Engineer: The target is an anti-anti-sigma factor from Caulobacter. Which part of it does our antibody Fv face?

Target: MGNGLSNISEYTVKLSGSLTVATIAEAYQSLVTGLDRGEPVVVDLDAVVEADLTLAQLLESARRTAAERGQALRLEKPAEGAVLQVLERGGFLDPGDADRVHFWCGEQ

Starting design: VH: EVQLVQSGAEVKKPGASVKVSCKASGYTFTNGRMHWVRQAPGQGLEWIGGIAPFDGKTIYRRKFQGRVTMTADTSTSTVYMELSSLRSEDTAVYYCARSKKHYIDYWGQGTLVTVSS VL: DVQVTQSPSSLSASVGDRVTITCRSSQSLEQEFFRNGLSWYLHKPGKAPQLLIYEISNRASGVPDRFSGSGSGTDFTLTISSLQPEDFATYYCMQGYESPYTFGQGTKVEIK

Analyst: A mostly helical surface and its adjoining loops. The structures and binding verdicts are all computed, with no experiment behind them. Numbering runs sequentially along each chain, not by an antibody scheme. Binder residues are marked heavy or light, and the rest are the target's.

Engineer: Heavy Gly32 hydrogen-bonds to Gly70, heavy Arg33 to the Ala67 and Glu68 backbones, and light Ser99 to Glu68. Do heavy G32K, heavy R33W and light S99K make the binder less effective?

Analyst: Yes, it is predicted to be less effective, so we keep the start. No reliable binding arrangement emerges. Added bulk may disrupt those hydrogen bonds, but no single substitution can be blamed.

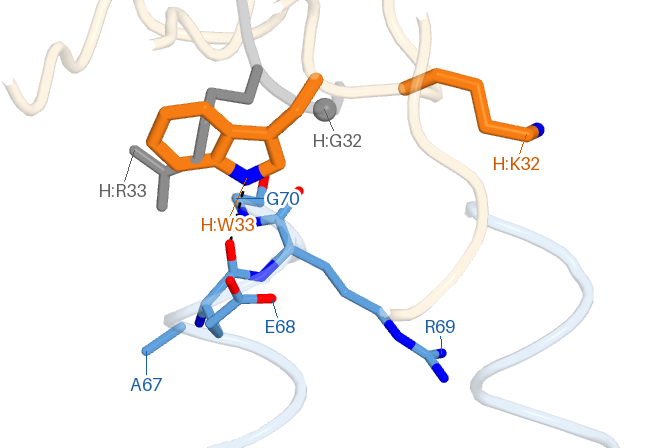
Heavy R33W and G32K beside target Ala67, Glu68 and Gly70, with old side chains gray, new ones orange and target residues blue. Here and below, any dashes link polar atoms that lie close in one sampled model; only those that persist from model to model count as bonds in the text.

Engineer: Heavy Asn31 hydrogen-bonds to Glu39, heavy Arg33 holds the target backbone, and heavy Ile59 grazes Glu68. Are heavy N31G, R33K and I59R an upgrade?

Analyst: Yes, a predicted upgrade, and all three carry forward. Heavy Lys33 keeps the Glu68 backbone bond and lies against Glu68, Arg69 and Gly70, while heavy His102 gains a hydrogen bond to Arg69. Heavy Gly31 makes only faint contact, and heavy Arg59 none that lasts. Together they may seat the heavy loops better.

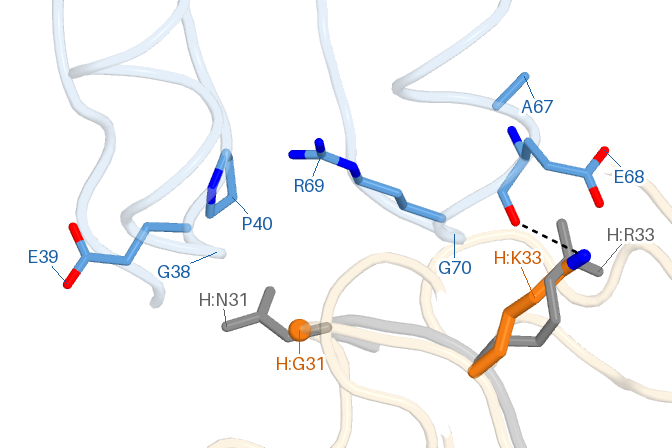
Heavy R33K and N31G near target Glu39, Glu68, Arg69 and Gly70.

Engineer: Heavy Gly31 now skims Gly38 and Gly70. Does reverting it with G31N weaken or strengthen binding?

Analyst: Neither; predicted binding is steady, so glycine stays. The asparagine rests against Gly38 and Glu39 to no evident benefit, which suggests the previous gain comes from heavy R33K, I59R or both.

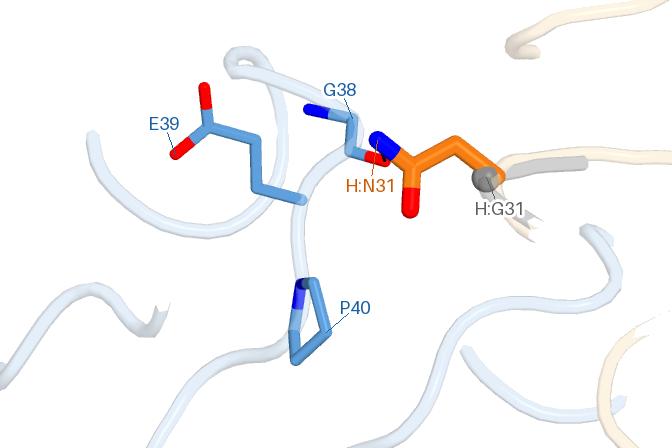
Heavy G31N beside target Gly38, Glu39 and Pro40.

Engineer: In CDR-H3, heavy Lys100 has no stable contact, while heavy His102 touches Glu68 and hydrogen-bonds to Arg69. With heavy K100I and H102E, does the binder hold on differently?

Analyst: Yes, it is expected to hold on better, and this becomes the best design so far. Heavy Glu102 forms a salt bridge with Arg69, and heavy Ile100 brushes Gly38 and Arg69. Adding an acid and removing a positive charge could both suit that arginine.

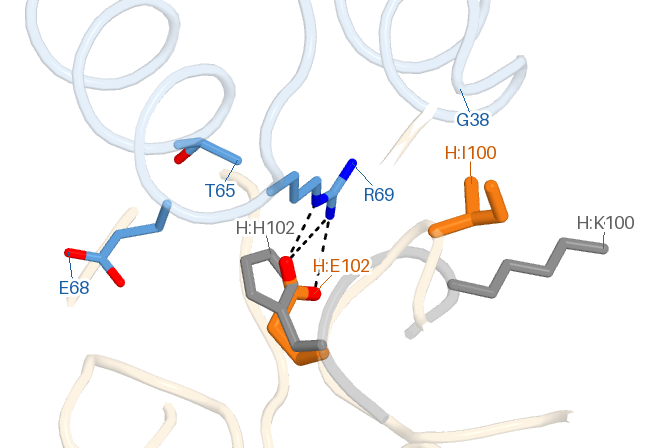
Heavy H102E and K100I near target Gly38, Glu68 and Arg69.

Engineer: Heavy Glu102 has that salt bridge, and light Arg35 hydrogen-bonds to Thr65. Is heavy E102T with light R35K favourable or unfavourable?

Analyst: Strongly unfavourable in the prediction, so neither stays. Both new side chains only graze Arg69, and the salt bridge and hydrogen bond disappear. Losing the charge pair is a plausible cause, though this design cannot separate the substitutions.

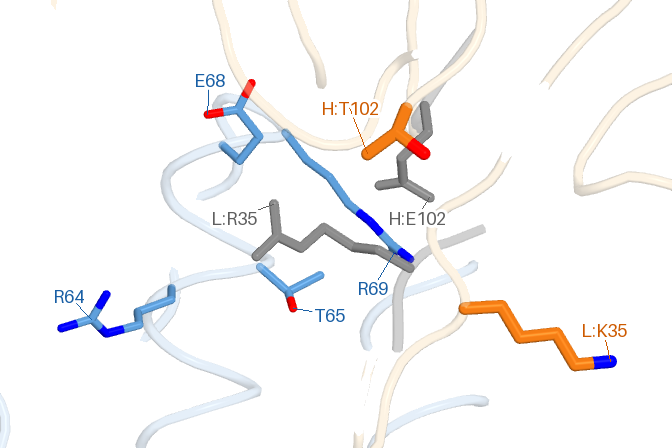
Light R35K and heavy E102T near target Thr65, Glu68 and Arg69.

Engineer: Light Gln31, in CDR-L1, has no lasting target contact. Does light Q31D make the binder less effective?

Analyst: No, it is modelled as more effective, and we keep it. Light Asp31 only brushes Ser61 and Thr65. Elsewhere, heavy Lys101 settles against Asp36 and light Glu32 loses a hydrogen bond to Ser61. These contacts don't clearly explain the gain.

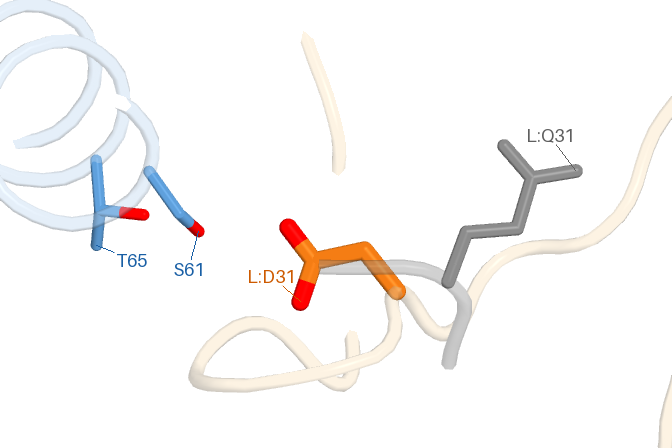
Light Q31D beside target Ser61 and Thr65.

Engineer: Heavy Thr30 skims Ile8 and Gly70, and heavy Gly32 bonds backbone to backbone with Gly70. Are heavy T30S and G32E an upgrade over the best design so far?

Analyst: No, a large predicted downgrade. Heavy Ser30 makes no stable contact, and heavy Glu32 merely grazes Gly38, with the Gly70 bond gone. Glycine, lacking a side chain, may be what lets the backbones meet.

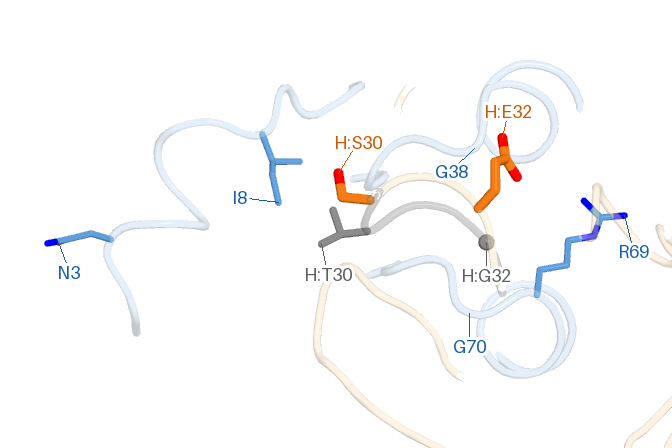
Heavy G32E and T30S near target Ile8, Gly38 and Gly70.

Engineer: Heavy Glu102 pairs with Arg69. Does heavy E102D weaken or strengthen binding?

Analyst: It weakens predicted binding sharply, so glutamate stays. Aspartate still forms the salt bridge, so the contacts alone don't explain it. Being one carbon shorter, it may pull the loop into a poorer position to reach Arg69.

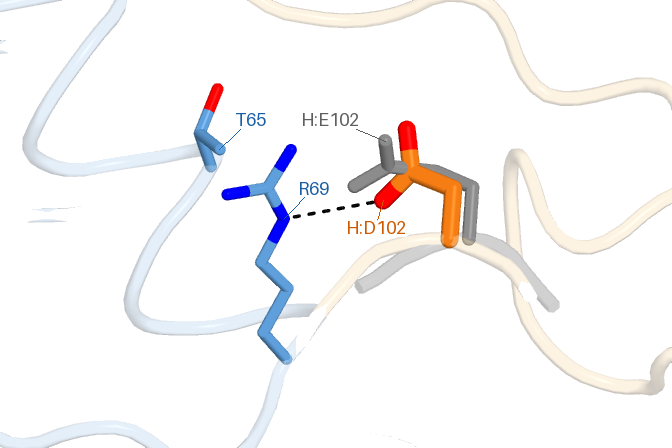
Heavy E102D beside target Thr65 and Arg69.

Engineer: Light Arg35 rests against Thr65. If we swap in light R35K alone, does the hold change?

Analyst: Not really; the computed hold is about the same, and arginine stays. Lysine, also long and positive, touches Thr65 and Glu68. That points to heavy E102T as the costly half of the earlier pair, although the background now includes light Q31D.

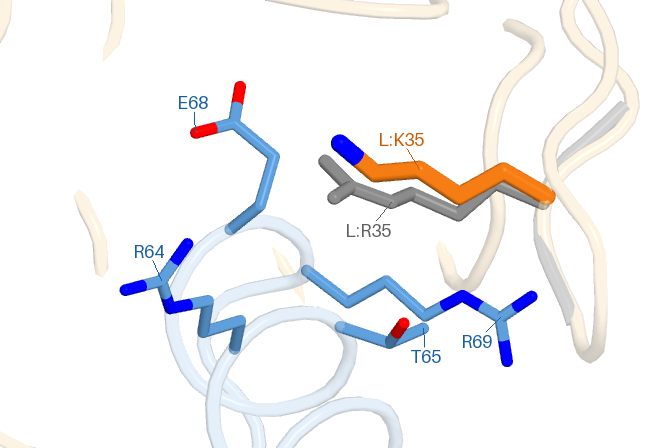
Light R35K near target Thr65 and Glu68.

Engineer: Light Phe34 covers Tyr28, Leu31, Val32, Leu35, Leu58, Ser61, Ala62 and Thr65, while light Tyr101 grazes Glu68. Are light F34V and Y101F favourable or unfavourable?

Analyst: Neither; they look neutral in the prediction and aren't kept. Light Val34 only skims Thr65 and Arg69, and light Phe101 still grazes Glu68. Losing so much hydrophobic packing costs surprisingly little. New contacts, including a salt bridge from heavy Lys57 to Asp99, may compensate.

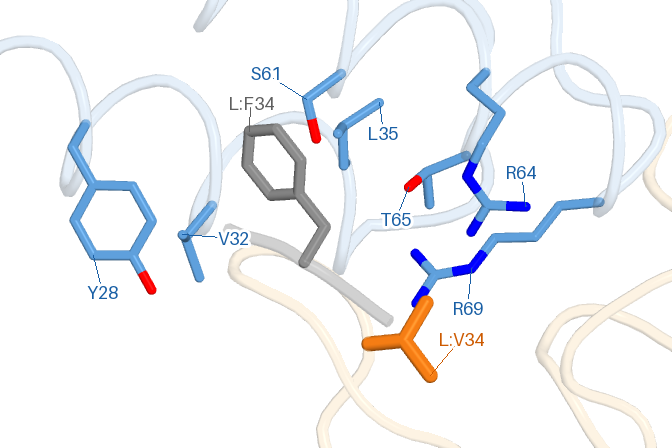
Light F34V near target Tyr28, Val32, Leu35 and Thr65.

Engineer: Heavy Thr30 brushes Ile8 and Gly70, heavy Lys57 just reaches Asp99, and light Ser99 bonds to Glu68 through both backbone and side chain. Do heavy T30I, heavy K57T and light S99I make the binder less effective?

Analyst: Yes, far less effective by prediction, with no dependable placement on the target. Isoleucine lacks serine's hydroxyl for Glu68, which may matter, but the other substitutions could contribute.

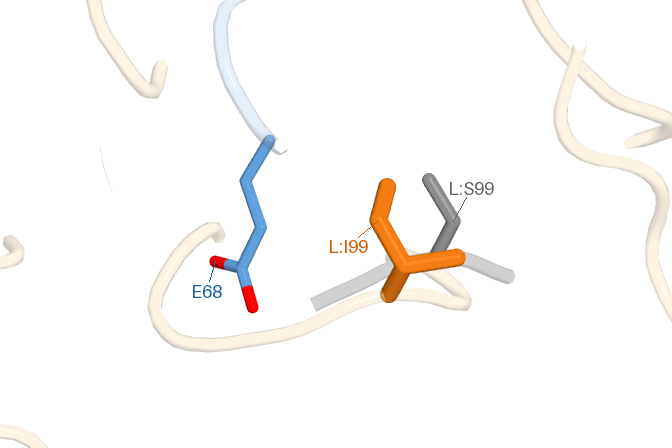
Light S99I beside target Glu68.

Engineer: Heavy Phe54 lies on Gly70, Gln71 and Ala72, heavy Lys101 salt-bridges Asp36 near the like-charged Arg69, and light Glu98 grazes Glu68. Are heavy F54R, heavy K101V and light E98F an upgrade?

Analyst: No, a steep computed downgrade, and the complex is too uncertain to show new contacts. Removing both a flat ring from the target loop and the charge partner of Asp36 is a possible reason.

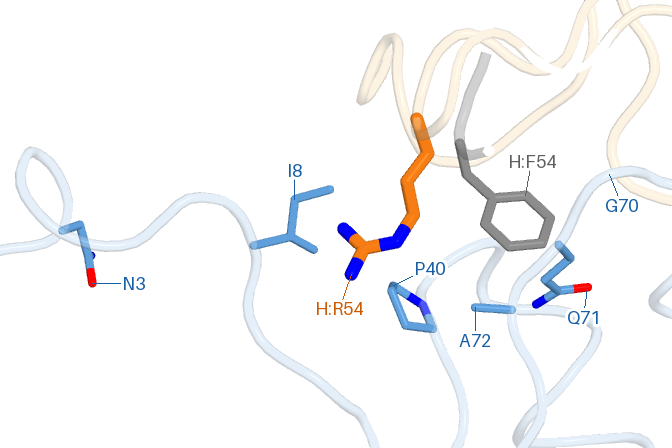
Heavy F54R near target Gly70, Gln71 and Ala72.

Engineer: Heavy Gly31 skims Gly38 and Gly70, and light Ser99 hydrogen-bonds to Glu68. Do heavy G31H and light S99K weaken or strengthen binding?

Analyst: They weaken modelled binding, so both are dropped. Heavy His31 rests on Gly38 and Glu39, and light Lys99 salt-bridges Glu68 and bonds to its backbone. However, heavy Lys33 loses its packing against Arg69 and Gly70, so the larger side chains may shift the overall fit.

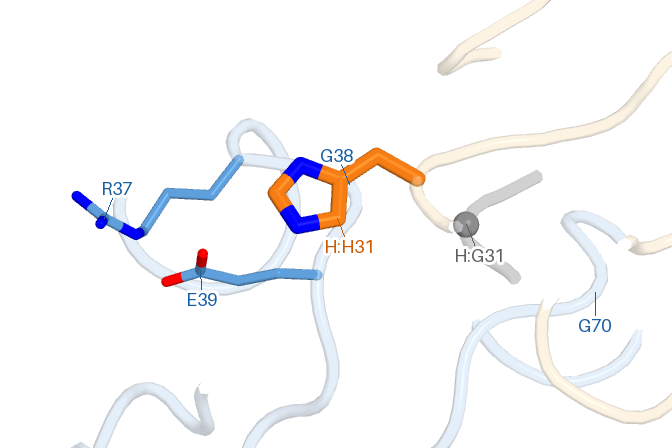
Heavy G31H near target Gly38, Glu39 and Gly70.

Engineer: Heavy Gly32 has its backbone bond to Gly70. With heavy G32S alone, does the binder hold on differently?

Analyst: Yes, it is predicted to lose hold. Serine keeps no steady contact, and heavy Lys101 stops packing against Asp36. As with glutamate here, the Gly70 bond vanishes, suggesting that this spot needs glycine's small size or backbone flexibility.

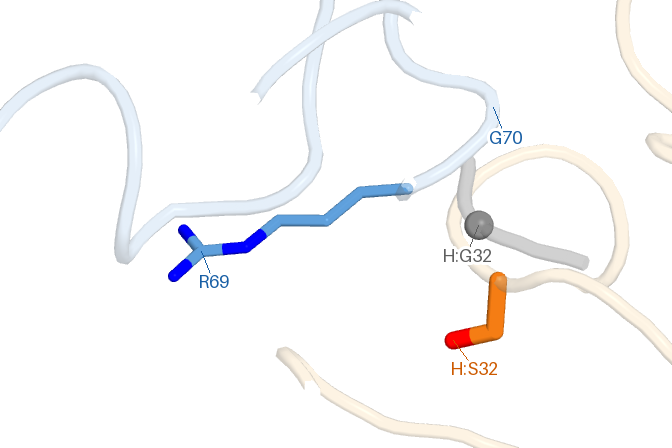
Heavy G32S beside target Arg69 and Gly70.

Engineer: Heavy Phe54 covers the Gly70 loop, heavy Glu102 pairs with Arg69, and light Phe33 sits against Tyr28, Leu58 and Ser61, its backbone bonded to Tyr28. Are heavy F54M, heavy E102W and light F33M favourable or unfavourable?

Analyst: Highly unfavourable as computed, with no trustworthy bound arrangement. Tryptophan cannot form the salt bridge, and flexible methionines may replace flat rings poorly, but their shares are unknown.

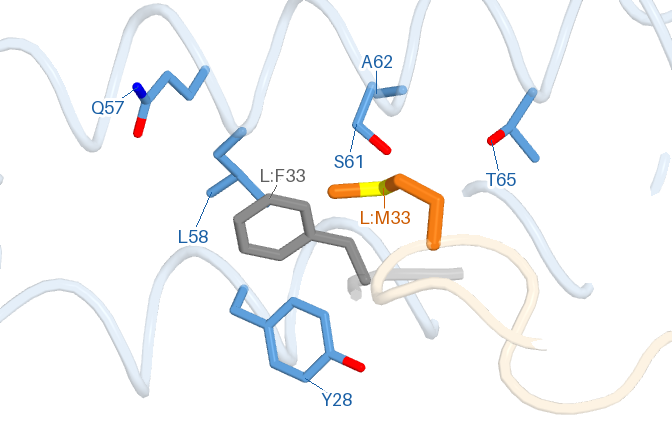
Light F33M, laid onto the earlier design's pose, near target Tyr28, Leu58 and Ser61.

Engineer: Starting from those same contacts, do heavy F54Y, heavy E102T and light F33L make the binder less effective?

Analyst: Yes, predicted binding is much poorer, again without a reliable complex. Heavy E102T is already suspect for removing the charge pair, so this says little about whether tyrosine or leucine would be tolerated alone.

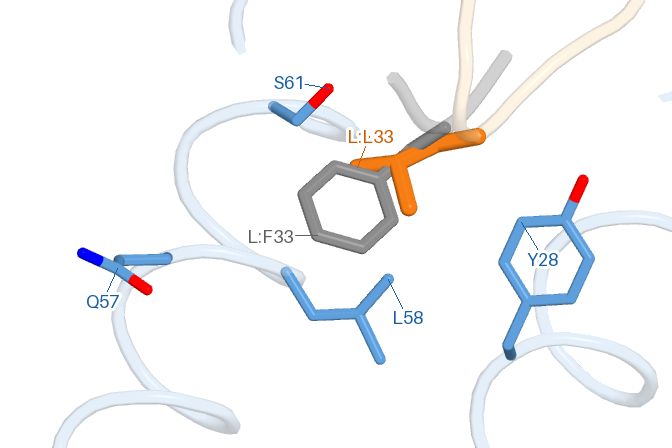
Light F33L near target Tyr28, Leu58 and Ser61.

Engineer: Heavy Thr28 grazes Glu39, light Phe33 sits against Tyr28 and Leu58, and light Ser99 bonds to Glu68. Are heavy T28R, light F33R and light S99K an upgrade?

Analyst: No, a large predicted downgrade, leaving the binder's position uncertain. Arginine probably suits that hydrophobic patch poorly, though light S99K also appears in other designs that fare worse.

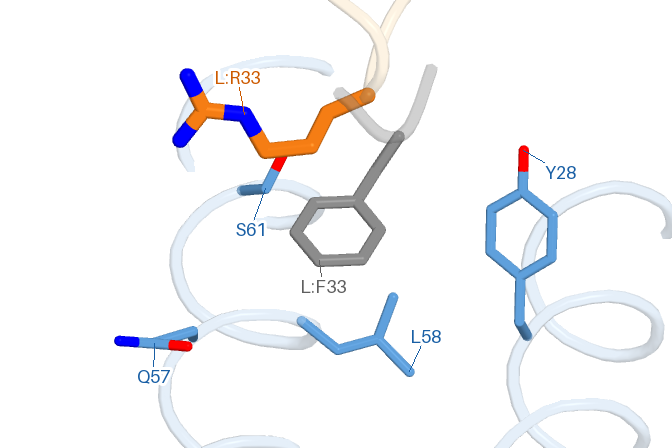
Light F33R, laid onto the earlier design's pose, near target Tyr28, Leu58 and Ser61.

Engineer: Which design is best overall?

Analyst: The one carrying heavy N31G, R33K, I59R, K100I and H102E with light Q31D. Its interface is confidently modelled, and its predicted binding is far better than the start's.

Final design: VH: EVQLVQSGAEVKKPGASVKVSCKASGYTFTGGKMHWVRQAPGQGLEWIGGIAPFDGKTRYRRKFQGRVTMTADTSTSTVYMELSSLRSEDTAVYYCARSIKEYIDYWGQGTLVTVSS VL: DVQVTQSPSSLSASVGDRVTITCRSSQSLEDEFFRNGLSWYLHKPGKAPQLLIYEISNRASGVPDRFSGSGSGTDFTLTISSLQPEDFATYYCMQGYESPYTFGQGTKVEIK

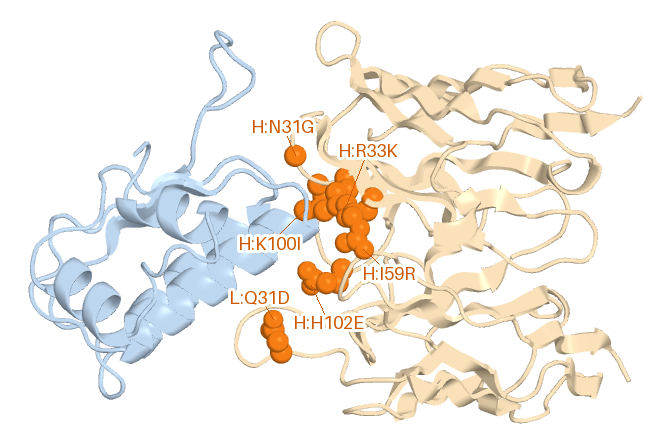
The whole final complex, with the target pale blue, the binder pale orange and side chains that differ from the start as orange spheres.

Engineer: What does this target want from a binder?

Analyst: The predictions favour a close fit along Glu68, Arg69 and Gly70. The clearest preferences are glycine at heavy 32 for the backbone bond and glutamate at heavy 102 for Arg69. Even serine at the first or aspartate at the second is best avoided.

With less certainty, because they change only in groups, the predictions favour lysine at heavy 33 along that stretch, lysine at heavy 101 for Asp36, and a small hydroxyl side chain at light 99 for Glu68. The same goes for phenylalanines at heavy 54, over the Gly70 loop, and light 33, by Tyr28 and Leu58. Designs with arginine in place of either ring, or bulk at light 99, fare poorly.

Aspartate is favoured at light 31 for unclear reasons. Heavy 31 and light 35 allow some variation, and so does light 34, despite its broad hydrophobic contact.